Mutating a nanobody against a Sphingomonas DUF2604 protein

The target was a DUF2604 domain-containing protein from Sphingomonas, with the sequence: MSNSDNGHGGQDNKFEVTVSFNGINKPLEVNKNQAVQSVIPRALELFHQSGDTVGLFLGGTELQPHNSVEDSGITPGAVLILRPRQVRGG

The starting nanobody, numbered sequentially and not by an antibody scheme, was: QVQLVESGGGLVRTGGSLRLSCAASGSLFDIDSAKWYRQAPGLQREWIATILSSGITSYASSVEGRFTGSRENEETVYLYLNNLEPEDTAVYYCEVVNAYDFEKYWGQGTQVTVSS

Every structure and outcome here was computed, and nothing was measured in the lab.

The first design was D32->I + F102->L. In CDR1, D32 had hydrogen-bonded to the target's S38 and A35 backbone, while F102 in CDR3 lay against target N31 and Q34 and bonded through its backbone to N33. With both mutations present, the binder's hold was predicted to loosen, so the starting design remained the incumbent. No reliable pose emerged. Isoleucine cannot make aspartate's side-chain hydrogen bonds, and leucine has no flat ring to lay against amides, so either could have been responsible.

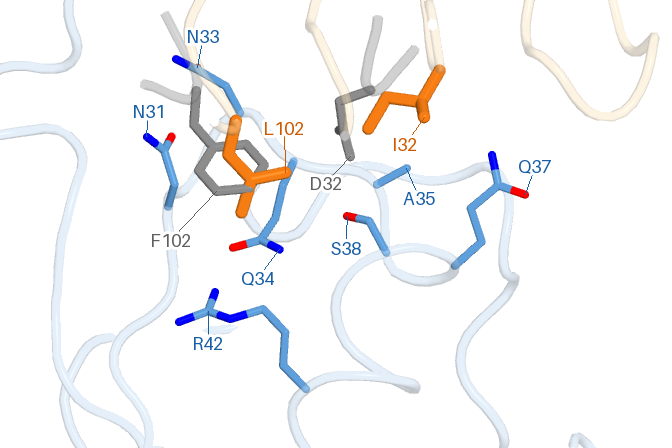
F102->L and D32->I, with old side chains in gray, new ones in orange, and target residues including N31, Q34, A35 and S38 in blue. Only one of the repeated predictions is pictured each time, with dashes for its possible hydrogen bonds; the discussion ignores those that don't recur across predictions.

D32->A + F102->Y + K104->R changed the same two residues along with a CDR3 lysine that rested on target N33. Relative to the incumbent, the predicted interaction was weaker, and the complex was too uncertain to read. Losing the aspartate's hydrogen bonds was again a plausible cost, though it could not be separated from the other changes.

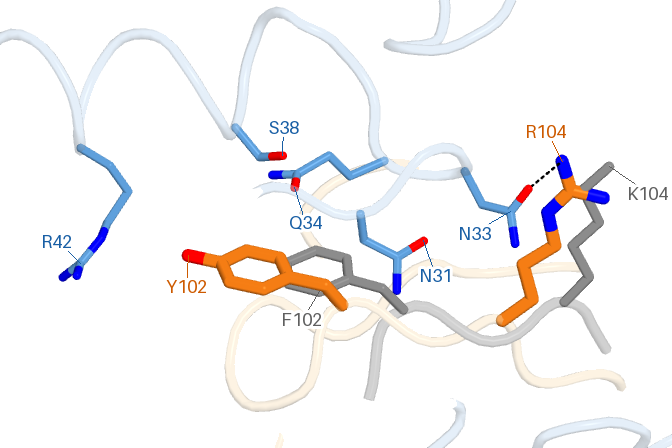
F102->Y and K104->R, shown with target N31, N33 and Q34.

K35->W replaced the CDR1 lysine that formed a salt bridge with target D71. Modelled with the target, this variant seemed a weaker binder. The tryptophan could not be placed with confidence; presumably the charge pair was lost and the bulky ring found nothing here to make up for it.

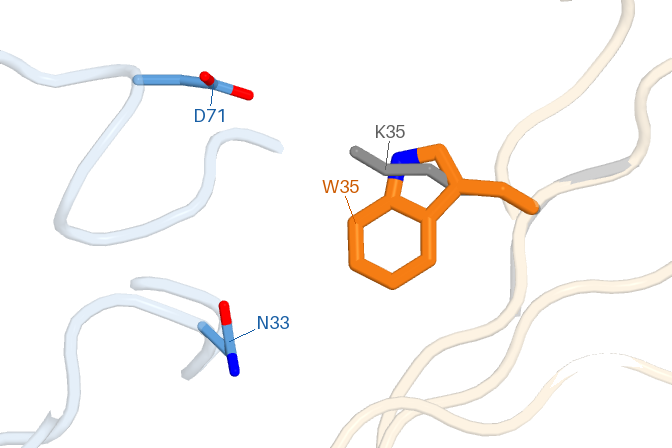
K35->W laid onto the earlier design's pose, beside target N33 and D71.

Y105->L altered a CDR3 tyrosine that had no consistent contact with the target. With leucine there, the binder's hold was expected to stay about the same, and the mutation was not kept. That would fit a side chain contributing little at this stage, although the variant's pose was uncertain.

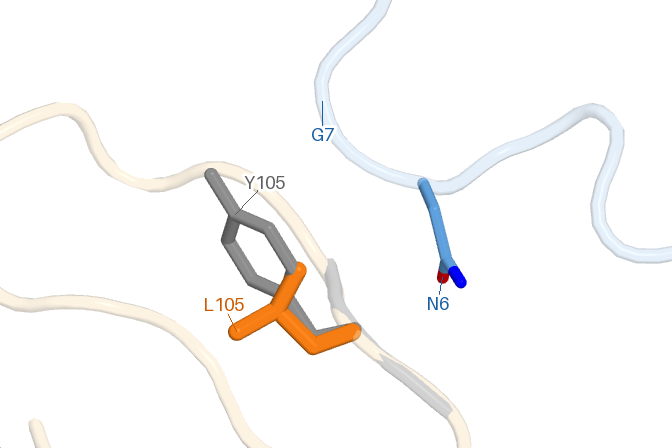
Y105->L laid onto the earlier design's pose, near target N6 and G7.

E103->A shortened a CDR3 glutamate that only grazed target H8, G9, G10, N13 and N33. Compared with the incumbent, the computed interaction was stronger, and this design took its place. A103 sat against target G7 and H8, and the binder's neighbouring K104 gained backbone-to-backbone hydrogen bonds with both. Removing a long, charged side chain probably let this glycine-rich stretch of the target come close enough to pair with the CDR3 main chain.

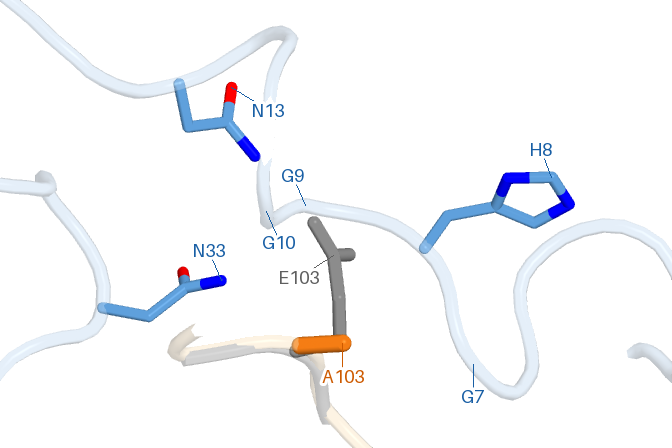
E103->A, shown with target G7, H8, G9 and G10.

K35->W was then made on the A103 background, again removing the salt-bridge partner of target D71. In the modelled complex it appeared a far weaker binder and was dropped. There was no dependable pose to inspect, but the new CDR3 contacts apparently could not offset the exchange.

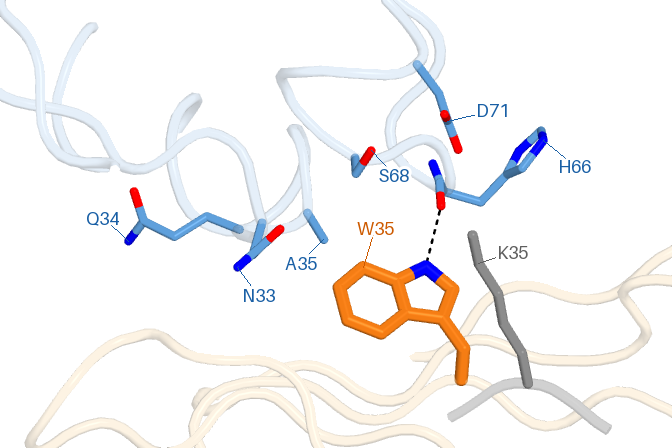
K35->W, shown with target A35, H66, S68 and D71.

D32->R reversed the charge of the residue that bonded to target S38 and the A35 backbone. With arginine present, the predicted hold loosened greatly, and the binding geometry was unresolved. A short hydrogen-bond acceptor had become a long donor. Like the isoleucine and alanine designs, this suggested that the site suited aspartate, and here the mutation stood alone.

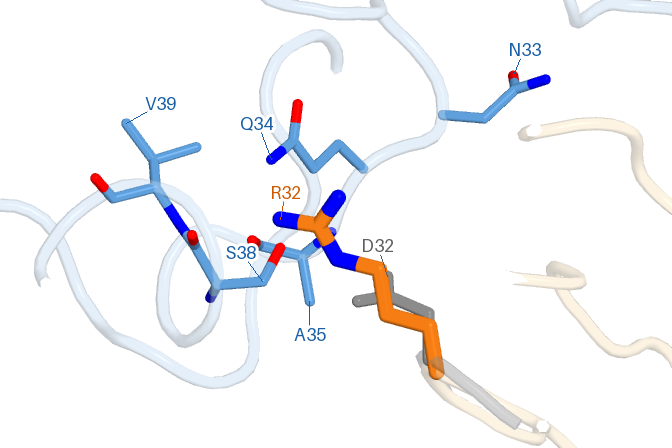
D32->R laid onto the earlier design's pose, near target Q34, A35 and S38.

Next came L52->N + S53->Y + F102->Y. In CDR2, L52 had nestled against target Q37, P65 and H66, and S53 had hydrogen-bonded to Q37; the binder's F102 covered target N31 and Q34. Relative to the incumbent, the predicted interaction was far weaker, with no trustworthy pose. A polar residue at 52 may have spoiled the packing, or a large ring at 53 may have crowded Q37, but no single mutation could be blamed.

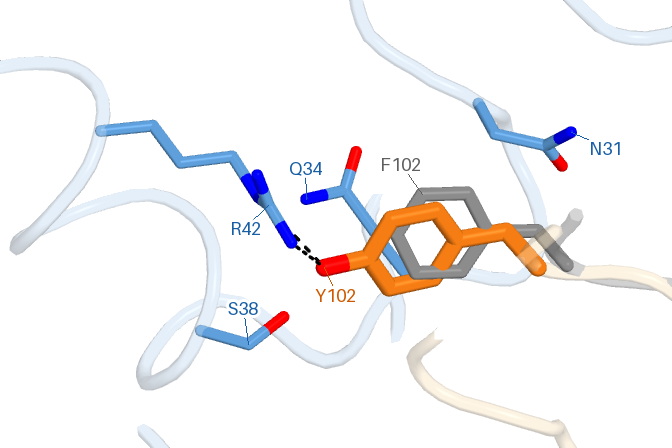
F102->Y, shown with target N31, Q34, S38 and R42.

K35->W + S58->Y replaced the lysine paired with target D71 and a CDR2 serine that just brushed target H66. The modelled variant seemed about as good a binder as the incumbent, which stayed. W35 now lay against target A35 and S68 and hydrogen-bonded to the H66 backbone, while the new Y58 met P65 and H66. The binder's W47 and T50 also closed on H66, with T50 bonding to its backbone. In exchange, binder L52 left H66, and D32 lost its bonds to target A35 and S38. Since K35->W alone had fared so badly on this background, S58->Y accounted for the recovery, perhaps by supporting an arrangement around H66 that could accommodate the indole.

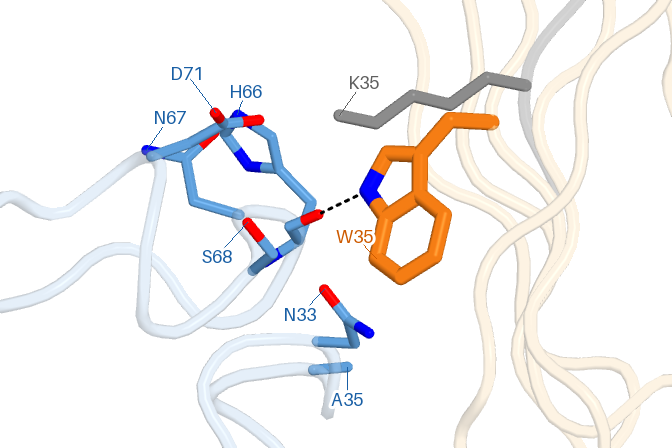
K35->W among target A35, H66, N67, S68 and D71.

L52->V + S58->Y + A99->G trimmed the leucine lying on target Q37, P65 and H66, enlarged the serine at the edge of H66, and changed a CDR3 alanine with no lasting contact. Together they made the predicted interaction stronger, and all three were carried forward. V52 still touched target Q37 and H66, and the binder's Y58 and T50 both settled against H66. G99 had no steady partner, and binder S54 lost its hydrogen bond to Q37. Better enclosure of the histidine was a likely reason, though the individual contributions were not separated.

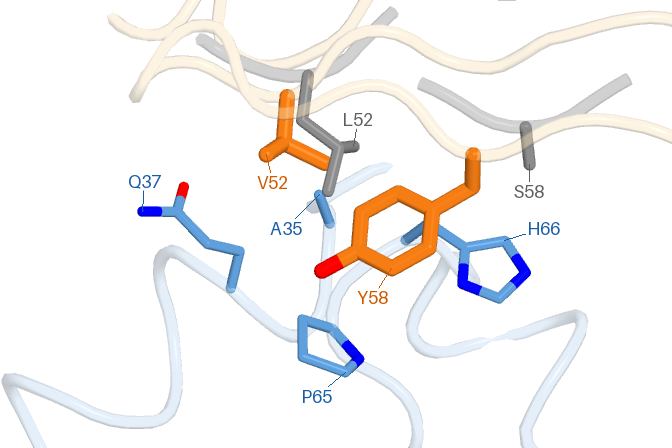
L52->V and S58->Y, shown with target Q37, P65 and H66.

Y58->S + V97->Q + Y105->L changed residues that by now rested on target H66, N33 and G7, respectively. With these mutations, the binder's hold was predicted to loosen sharply, and no convincing pose was found. Each plausibly gave up some packing. Y105->L had been neutral earlier, but the tyrosine had then had no steady partner, so that result could not clear it here.

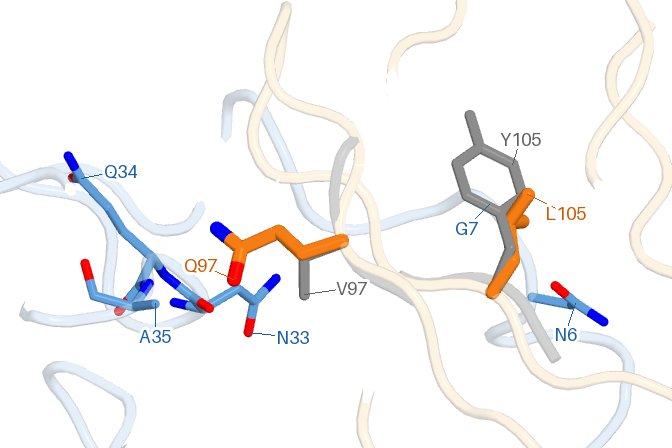
V97->Q and Y105->L laid onto the earlier design's pose, near target N6, G7 and N33.

K35->W + S54->G exchanged the lysine still bridging to target D71 and a CDR2 serine that now only skimmed target Q37. Modelled in complex, this variant seemed a stronger binder, and it became the incumbent. W35 again packed against target A35 and S68 and bonded to the H66 backbone, while G54 made no stable contact. Binder W47 reached H66, T50 bonded to its backbone, and V52 shifted from H66 to target S38. Hydrogen bonds from binder D32 to target A35 and from binder S53 to target Q37 were lost. The Y58 already in place probably helped the tryptophan, and the smaller V52 or flexible G54 may have eased the fit further.

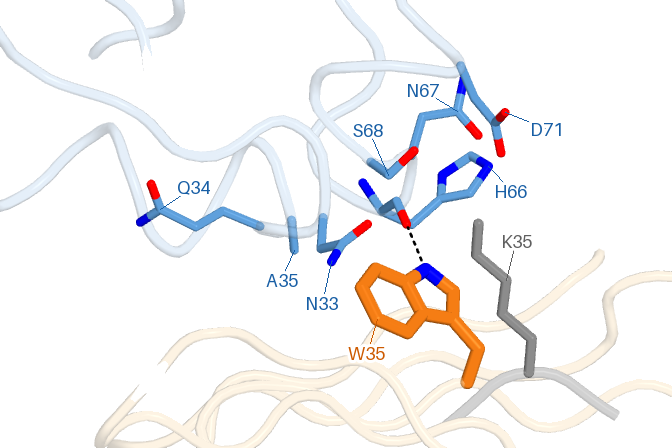
K35->W, shown with target Q34, A35, H66, S68 and D71.

I56->S + F102->Q put polar side chains in place of the CDR2 isoleucine on target Q37 and the phenylalanine on target N31 and Q34. Against the incumbent, the computed interaction was far weaker. The new contacts could not be assigned, but one or both positions probably needed a nonpolar surface for those amide side chains to lie on.

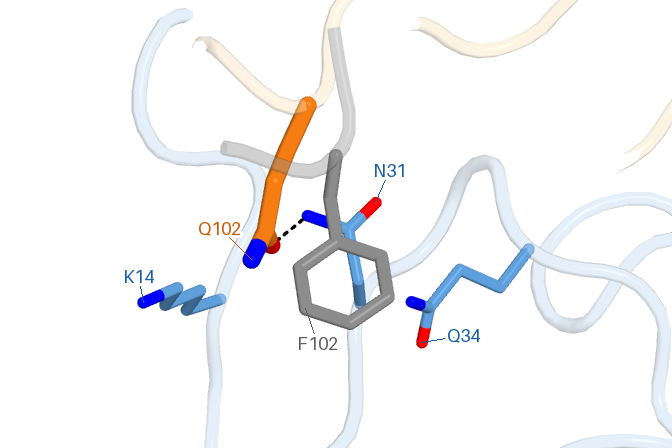
F102->Q, shown with target K14, N31 and Q34.

F102->Y, this time alone, added a hydroxyl to the ring over target N31 and Q34. With tyrosine present, the predicted hold was essentially unchanged, and phenylalanine was retained. Y102 kept the same packing and the backbone bond to target N33, so the ring seemed to be what mattered. This also pointed to the accompanying mutations as the likelier culprits in the earlier designs containing Y102.

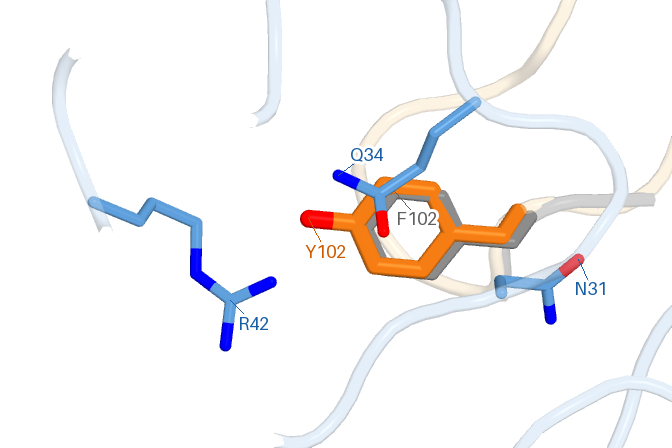
F102->Y beside target N31, Q34 and R42.

Y58->F removed the hydroxyl from a tyrosine that now hydrogen-bonded to target Q37 and lay across Q37, P65 and H66. Relative to the incumbent, the predicted interaction was neither stronger nor weaker, so tyrosine stayed. F58 preserved the packing, while the bond to Q37 and that from binder T50 to the H66 backbone disappeared. Aromatic contact apparently counted for more than those bonds.

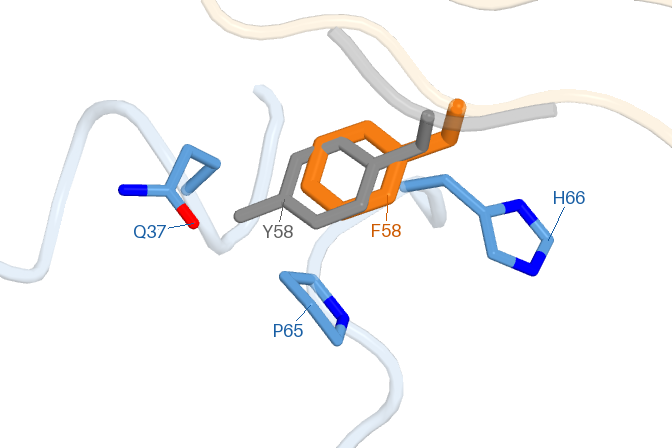
Y58->F, shown with target Q37, P65 and H66.

I56->F enlarged the side chain resting on target Q37. In the modelled complex it seemed a stronger binder, and the mutation was kept. F56 also lay on Q37, and binder T50 lost its bond to the target's H66 backbone. The contacts alone did not explain the gain, although a flat ring may cover a glutamine better than a branched chain does.

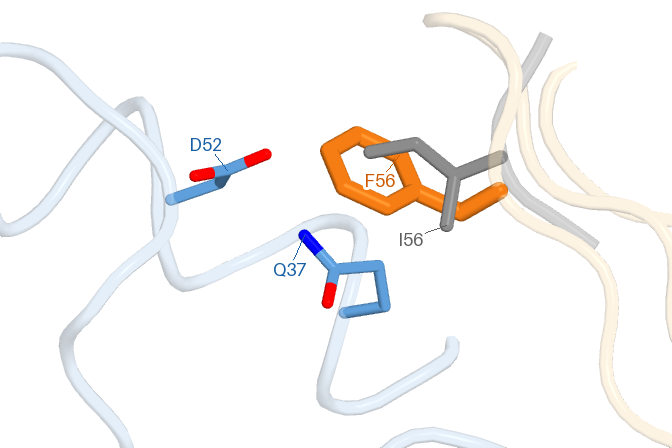
I56->F, shown with target Q37 and D52.

That design was the best overall, and was predicted to bind far better than the start. It carried K35->W + L52->V + S54->G + I56->F + S58->Y + A99->G + E103->A and gave a confidently modelled interface. Its sequence was: QVQLVESGGGLVRTGGSLRLSCAASGSLFDIDSAWWYRQAPGLQREWIATIVSGGFTYYASSVEGRFTGSRENEETVYLYLNNLEPEDTAVYYCEVVNGYDFAKYWGQGTQVTVSS

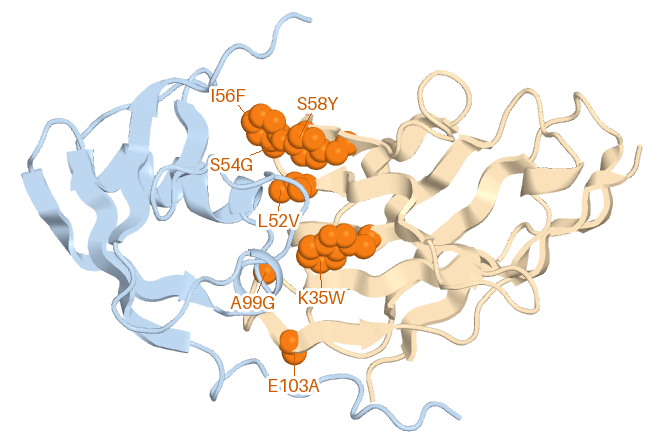
The whole final complex, with the target in pale blue, the binder in pale orange, and side chains that differ from the start as orange spheres.

Taken together, the predictions favored a binder that surrounded target Q37, P65 and H66 with aromatic and nonpolar side chains: tyrosine or phenylalanine at 58 and phenylalanine at 56, supported by V52, T50 and framework W47. Tryptophan at binder position 35 extended that patch to target A35 and S68, but was tolerated only in designs that also had Y58. Otherwise lysine, with its salt bridge to target D71, was preferred. The predictions also favored keeping aspartate at binder position 32, bonded to target S38.

In CDR3, they favored an aromatic ring at 102 over target N31 and Q34, and a small residue at 103 that seemed to let the main chain pair with target G7. The binder's V97 and K104 flanked target N33, and its Y105 and framework W106 met the target's N-terminal stretch, though these contacts were not tested individually. The changes to avoid were arginine at 32, tryptophan at 35 without the ring at 58 and, on the less direct evidence of combined mutations, nonpolar residues at 32, a bulky ring at 53, and small polar or amide side chains at the packing positions 52, 56, 58, 97 and 102.